User: The target is a DUF2442 domain-containing protein from Pseudomonadota: MEKILNIKPLEDYLIAVETSSVTGVFDVKPYLNFNVFKALKNKGYFNSVVATKYGIEWQNGQDFSSDTIIFDIKNQ

The starting binder is a nanobody, numbered sequentially along its chain: QVQLVESGGGLVQPGGSLRLSCAASGFISEILYMGWYRQAPGKQRELVARFYNETYTKYADSVKGRFTISGDNAKNTVYLQMNSLKPEDTAVYYCNALDYDRGRPISPELYWGQGTQVTVSS

Backbone model:
Amino acid sequence: MEKILNIKPLEDYLIAVETSSVTGVFDVKPYLNFNVFKALKNKGYFNSVVATKYGIEWQNGQDFSSDTIIFDIKNQ
Amino acid sequence: QVQLVESGGGLVQPGGSLRLSCAASGFISEILYMGWYRQAPGKQRELVARFYNETYTKYADSVKGRFTISGDNAKNTVYLQMNSLKPEDTAVYYCNALDYDRGRPISPELYWGQGTQVTVSS
Repeated sequence: MEKILNIKPLEDYLIAVETSSVTGVFDVKPYLNFNVFKALKNKGYFNSVVATKYGIEWQNGQDFSSDTIIFDIKNQ
Repeated sequence: QVQLVESGGGLVQPGGSLRLSCAASGFISEILYMGWYRQAPGKQRELVARFYNETYTKYADSVKGRFTISGDNAKNTVYLQMNSLKPEDTAVYYCNALDYDRGRPISPELYWGQGTQVTVSS
């Protein structure tokens, strides 16, 4: 698994992401209609995202692994 | 944990149609998307279509208007209807799925099928 080096929440439910292999933009919008991710529609909560070693997470347990993020960035 | 089985590939003439299916089985938690990628000889694997749900789908520009992705959530199955097929659509078509389980230390996870050959030739 690749490490997350840096993240920055952006407008329109985008997150700028730097990993050891890619720098790009992860789009969270397609995931927002799933029950577990609906809370992310709140912009203040969305902006509270933090990097972990191998992913990103929010306080109430939403997360995305680095492999998910990298795949979406590379396969747009 | 999740197994994906593609079906529906084959040989067709230009202008023809095929319908691909991909069924997920095994220990499924919550599939966030299923999709189709393709790889032609000497090319990189490219997105064809991705199905998140009925309100959000994604297509490569090269297939818009010709291909339709749809899903049957009761069967954990995705379909790709391919119409107006061209020789440049010839490739191995791979199904994938993203499964999410908040109870796992690393989630979501990507799973891939073994691929099904589509050949468009006179």

Expert: All structures and binding outcomes here are computed predictions, and none has been measured.

User: Binder L32 rests against target Y31, F34 and F37, while binder N53 grazes target N33 and F34. How is predicted binding affected by L32->Y + N53->S?

Expert: Very negatively, and no reliable binding pose emerges. Tyrosine may be too bulky for that aromatic cluster, though the two mutations cannot be separated.

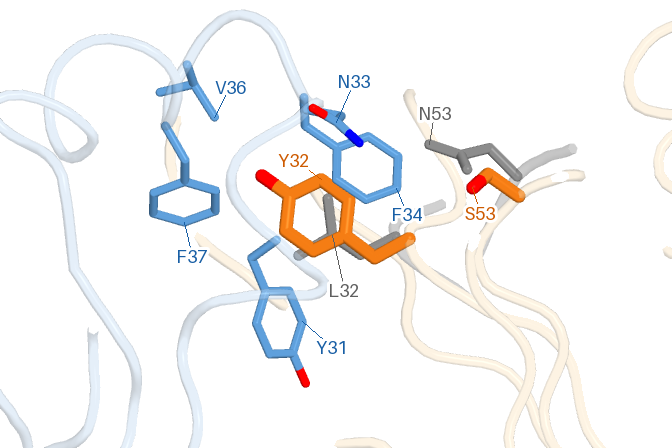
L32->Y + N53->S near target Y31, F34 and F37, with old side chains gray, new ones orange and target residues blue. Throughout, dashed lines are the polar contacts of just the one model drawn; some don't hold up in repeat predictions, and the text doesn't count them.

User: Binder Y100 contacts target V36 and F37 and hydrogen-bonds to target D63. Binder L110 meets target F71, and binder K58 brushes target Q76. Is predicted binding weaker or stronger with K58->D + Y100->Q + L110->N?

Expert: Much weaker, with no dependable pose. Polar replacements probably cover those hydrophobic residues poorly.

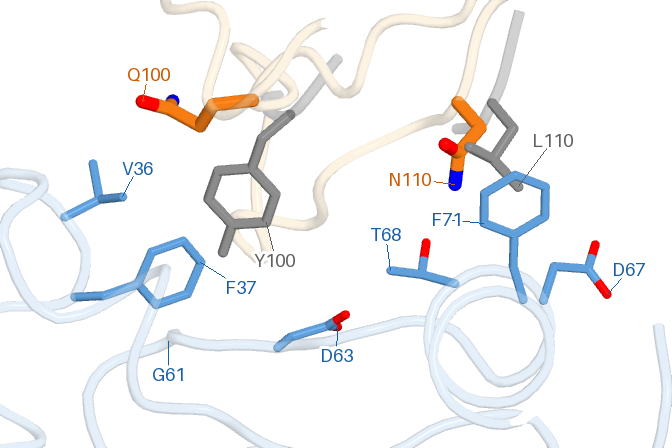
Y100->Q + L110->N near target V36, F37, D63 and F71.

User: Binder N96 skims target F71, binder R102 contacts target V36, N60 and G61, and binder S107 bonds backbone to backbone with target S65. How does N96->I + R102->I + S107->Y fare?

Expert: Far worse than the start in the predictions, with uncertain placement. Losing arginine's hydrogen bond to target N60, or crowding from tyrosine, could contribute.

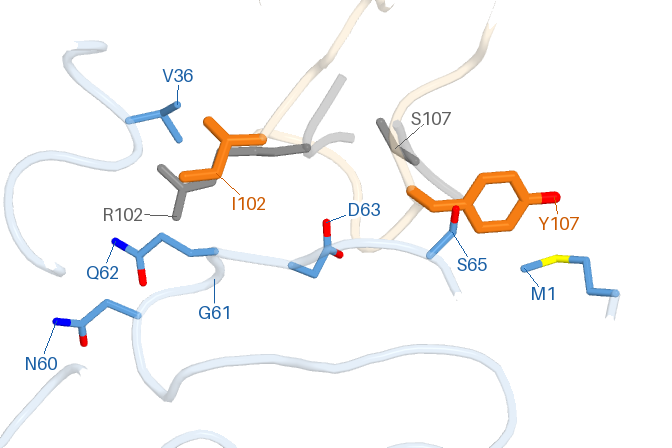
R102->I + S107->Y near target N60, G61 and S65.

User: Binder I31 grazes target F34, binder L32 sits in the aromatic cluster, and binder P108 contacts target F64, S65 and T68. Does I31->L + L32->T + P108->S enhance predicted binding?

Expert: No, it is greatly diminished, without a trustworthy pose. Threonine and serine may offer too little nonpolar surface.

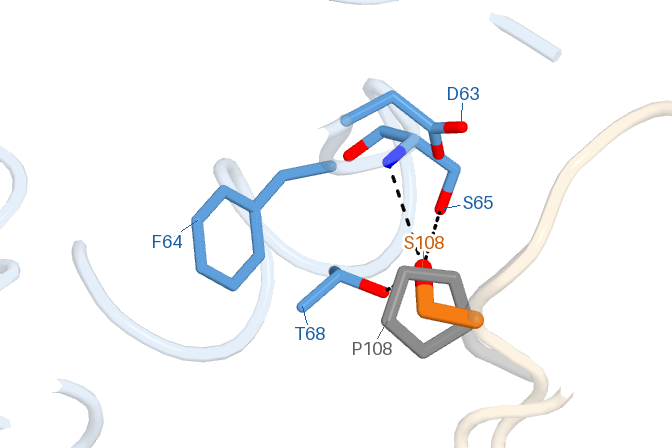
P108->S near target F64, S65 and T68.

User: Binder Y52 leans on target P30 and Y31, with binder N96 and Y100 placed as before. Does Y52->H + N96->Q + Y100->A weaken or strengthen the modelled association?

Expert: It weakens it sharply, leaving the pose unresolved. Alanine presumably cannot replace tyrosine's reach across target V36, F37 and D63.

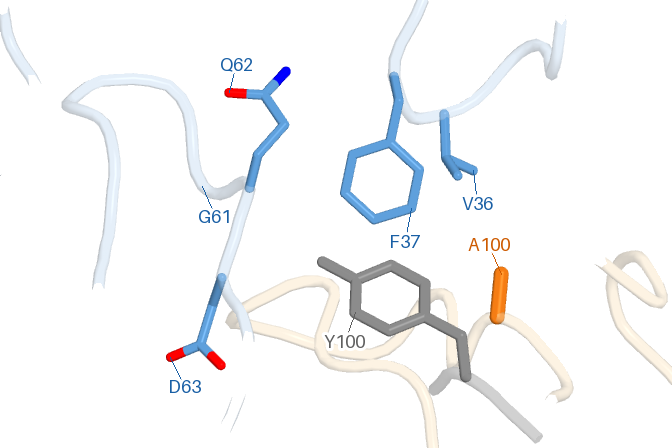
Y100->A near target V36, F37 and D63.

User: Binder Y52 touches target P30 and Y31, and binder P108 hydrogen-bonds through its backbone to target S65 and T68. Does Y52->V + P108->D make a weaker binder?

Expert: No, a stronger one by prediction, and it becomes the best design so far. Valine contacts target P30 and F34. Aspartate lies against target F64 and hydrogen-bonds to target S65 and T68, whose hydroxyls plausibly suit a carboxylate. Binder S107 trades its bond with target S65 for one with D63. Either mutation could carry the gain.

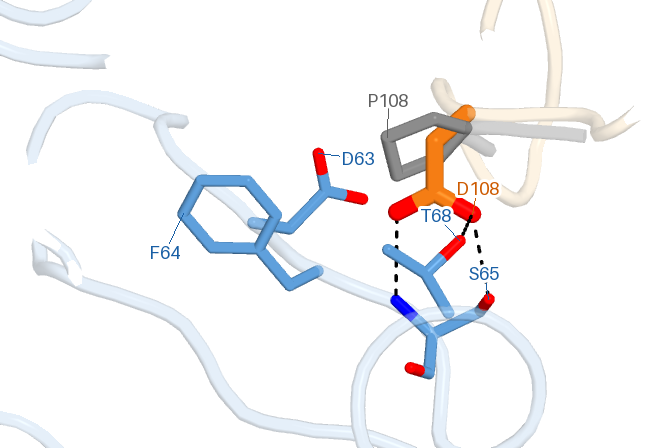
P108->D near target F64, S65 and T68.

User: In that design, binder Y100 still contacts target V36, F37 and D63, and binder L110 target F71. What does Y100->D + L110->H do to predicted binding?

Expert: It harms it greatly. Aspartate only brushes target V36, and histidine finds no lasting partner. Lost packing and lost bonds to target D63 are likely causes.

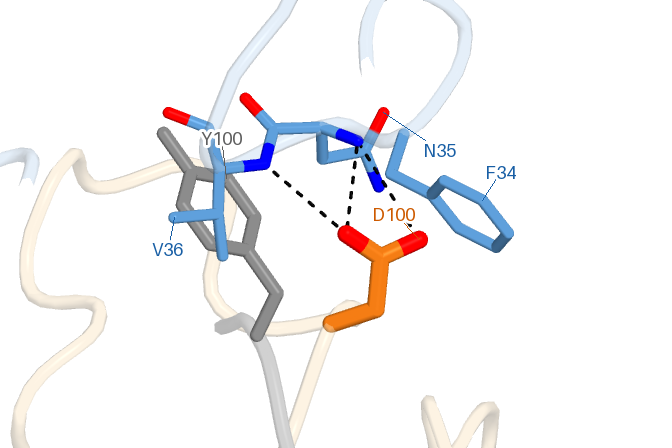
Y100->D near target F34, N35 and V36, with the old binder laid onto the new pose.

User: Binder Y33 touches target Y31 and hydrogen-bonds to target D72, while binder S107 bonds to target D63. Weaker or stronger with Y33->D + S107->D?

Expert: Much weaker, as modelled. Binder D33 hydrogen-bonds to target Y31 but lacks a ring to pack there. Binder D107 sits beside target D63, where the negative charges probably repel.

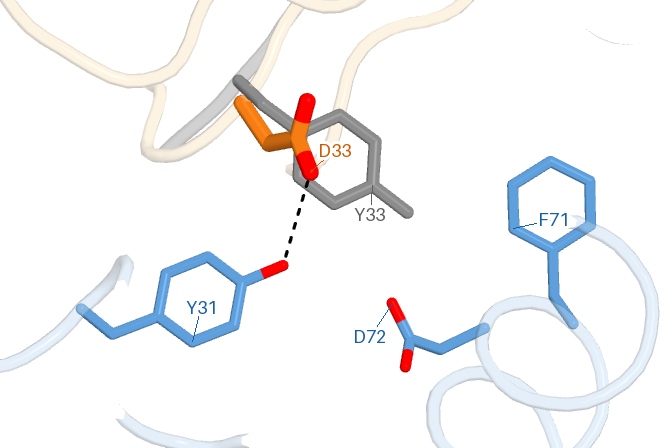
Y33->D near target Y31, F71 and D72.

User: Binder E30 now meets target F34, binder L32 the aromatic cluster, and binder L98 target T68. How does E30->T + L32->G + L98->M compare with the best design so far?

Expert: It is predicted to fare far worse and cannot be placed reliably. Glycine may leave a gap among the target's rings.

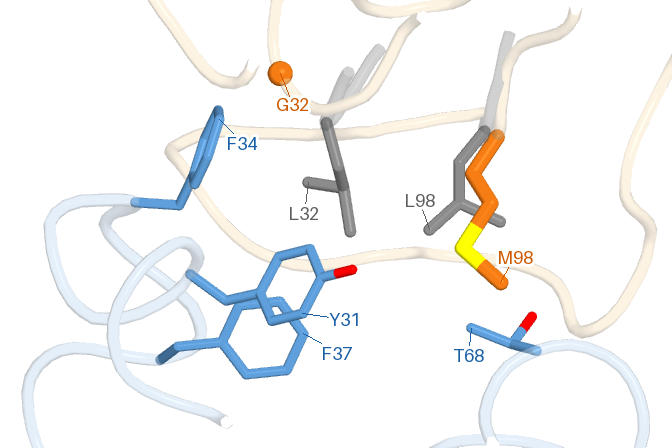
L32->G + L98->M near target Y31, F34, F37 and T68, with the variant laid onto the earlier pose.

User: Binder Y56 lies against target K29 and P30, while binder Y100 and R102 contact target V36 and bond to target D63 and N60, respectively. Is predicted binding enhanced by Y56->N + Y100->S + R102->V?

Expert: No, it falls steeply, and no convincing pose appears. Shortening all these side chains probably removes too much contact surface.

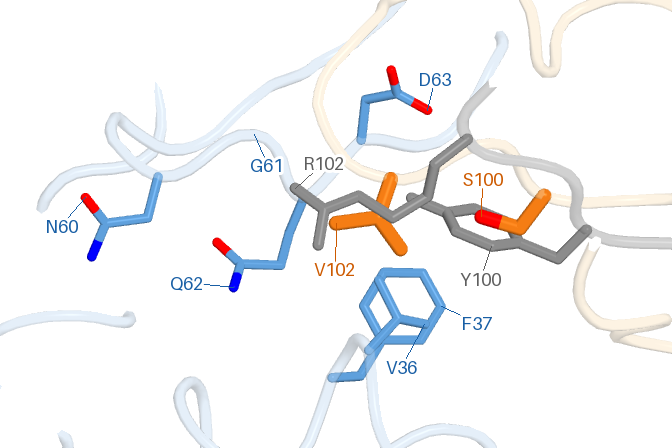
Y100->S + R102->V near target V36, F37, N60 and D63.

User: Binder T55 has no stable target contact, and binder L110 rests on target F71. Does T55->E + L110->I weaken or strengthen the predicted association?

Expert: It strengthens it, and both mutations carry forward. Glutamate just reaches target N33, and isoleucine keeps target F71. Binder Y33 gains contact with that ring but loses its bond to target D72. Isoleucine may fit better, though the contacts do not clearly explain the gain.

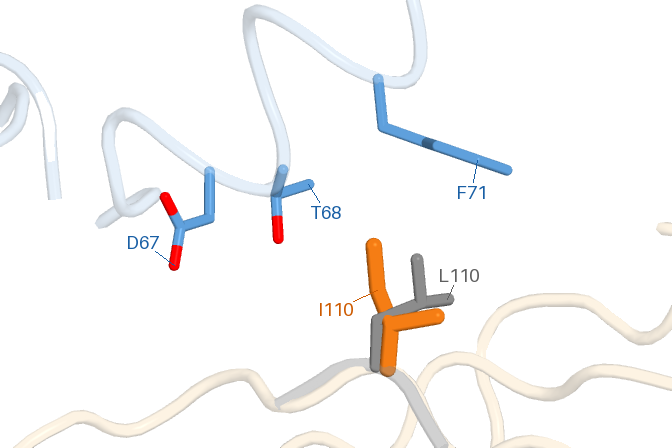
L110->I near target D67, T68 and F71.

User: Binder V52 touches target P30 and F34, and binder S107 bonds to target D63. Does V52->D + S107->K make the binder weaker?

Expert: Yes, it is expected to be weaker. Lysine forms a salt bridge with target D63, but aspartate loses target F34. Putting charge on that nonpolar patch may outweigh the bridge, and binder D108 also comes near the like-charged target D63.

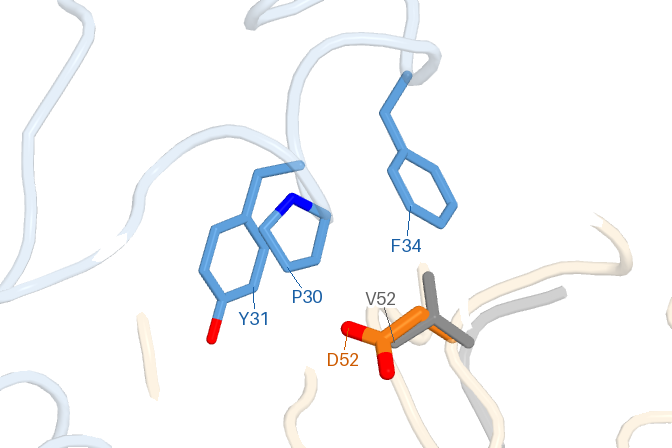
V52->D near target P30, Y31 and F34.

User: Binder Y33 contacts target Y31 and F71, and binder Y100 spans target V36, F37 and D63. How is computed binding affected by Y33->F + Y100->T?

Expert: Very negatively. Phenylalanine preserves its packing, whereas threonine holds no consistent contact, so losing binder Y100 is the likelier cause.

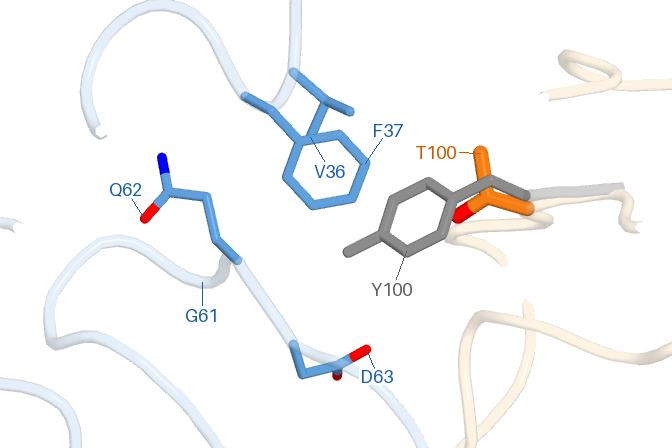
Y100->T near target V36, F37 and D63.

User: Binder L32 contacts target Y31, F34 and F37, and binder Y33 target Y31 and F71. Is the binder weaker or stronger with L32->I + Y33->H?

Expert: Far weaker in the predictions. Isoleucine loses target F37 and histidine loses target F71, suggesting that shape and reach matter against these rings.

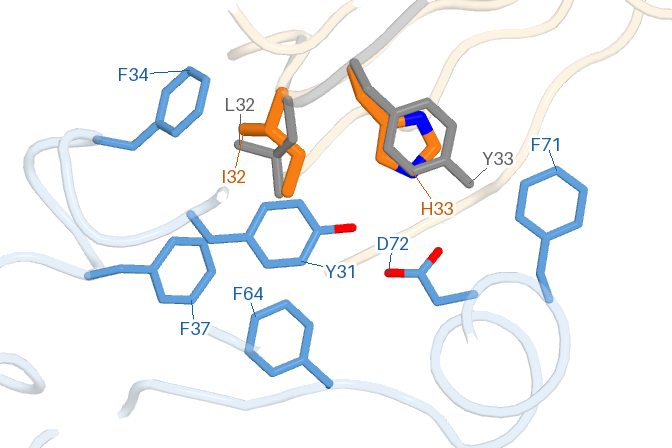
L32->I + Y33->H near target Y31, F34, F37 and F71.

User: Binder E30 touches target F34, binder R102 touches target G61, and binder D99 has no regular target partner. How does E30->L + D99->L + R102->P fare?

Expert: It is predicted to fare better, becoming the best design so far. Binder L30 lies against target F34, plausibly suiting the ring better than charged glutamate. Binder L99 and P102 make no lasting contact but may shape their loop, where binder S107 gains a backbone hydrogen bond to target D63. No single mutation can be credited.

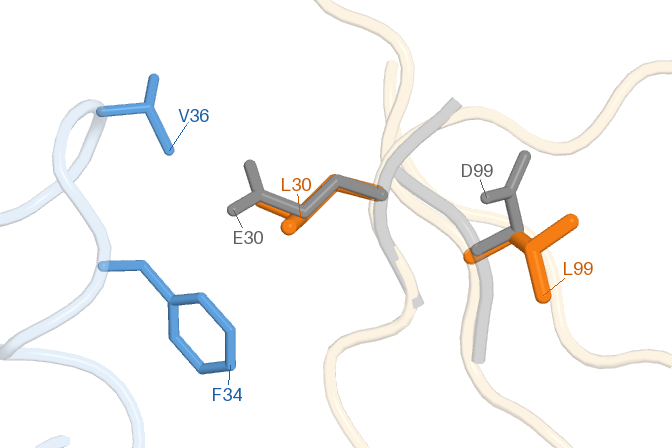
E30->L + D99->L near target F34 and V36.

User: Binder N53 skims target P30, and binder I110 rests on target F71. Does N53->Y + I110->V enhance modelled binding?

Expert: No, it is diminished. Tyrosine hydrogen-bonds to target N33 and the target P30 backbone, but valine loses target F71, and binder S107 loses its backbone bond. Those losses apparently outweigh the gains.

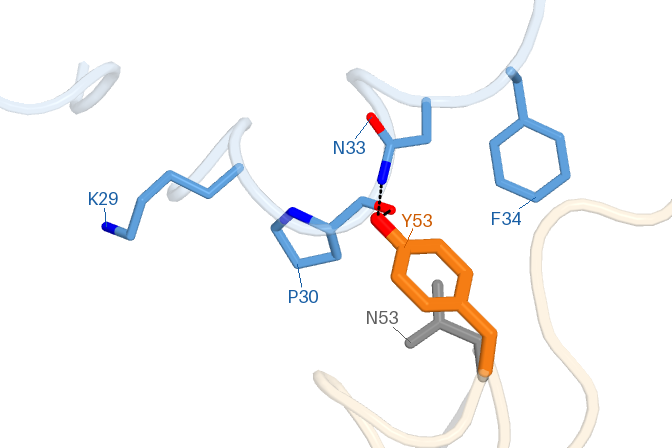
N53->Y near target P30 and N33.

User: Binder I31 brushes target F34, and binder S107 bonds to target D63 through backbone and side chain. Does I31->V + S107->H weaken or strengthen the predicted association?

Expert: Essentially neither, so it is not kept. Valine still brushes target F34, while histidine touches and hydrogen-bonds to target D63, perhaps an even exchange.

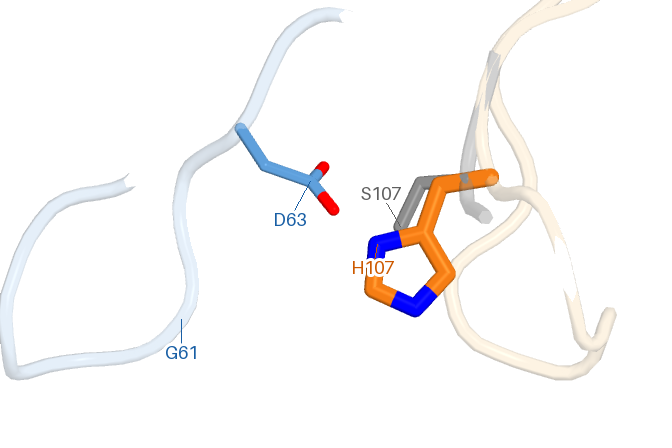
S107->H near target G61 and D63.

User: Which design is best overall?

Expert: The one carrying E30->L + Y52->V + T55->E + D99->L + R102->P + P108->D + L110->I. It has a confidently modelled interface and is predicted to bind far better than the start.

Its sequence is: QVQLVESGGGLVQPGGSLRLSCAASGFISLILYMGWYRQAPGKQRELVARFVNEEYTKYADSVKGRFTISGDNAKNTVYLQMNSLKPEDTAVYYCNALLYDPGRPISDEIYWGQGTQVTVSS

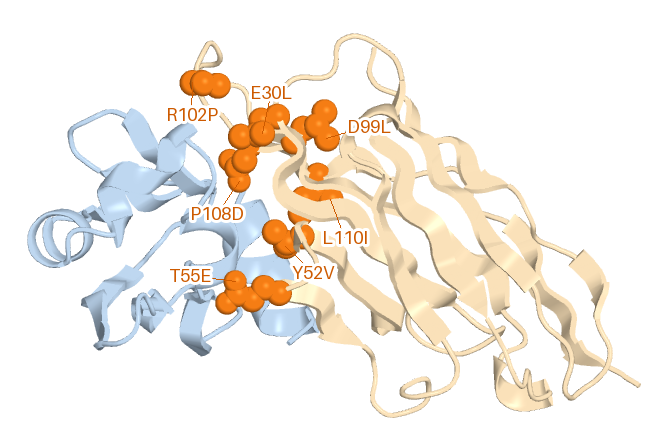
The final complex, with the target pale blue, the binder pale orange and side chains changed from the start as orange spheres.

User: What does this target want from a binder?

Expert: The predictions favor well-fitted nonpolar side chains on its aromatic surface: binder L32 against target Y31, F34 and F37, supported by binder L30, V52 and a ring at position 33. Binder I110, Y37 and W112 cover target F71.

They also favor specific polar partners. Binder Y100 combines packing with hydrogen bonds to target D63, which also accepts bonds from serine or histidine at binder position 107. Binder D108 pairs with target S65 and T68, and binder R50, never varied, forms a salt bridge with target D72.

Every variant replacing binder L32, Y33 or Y100 fares far worse computationally, although always alongside other mutations. With the same caveat, the predictions disfavor aspartate at binder positions 52 and 107, and shorter or polar side chains at 110.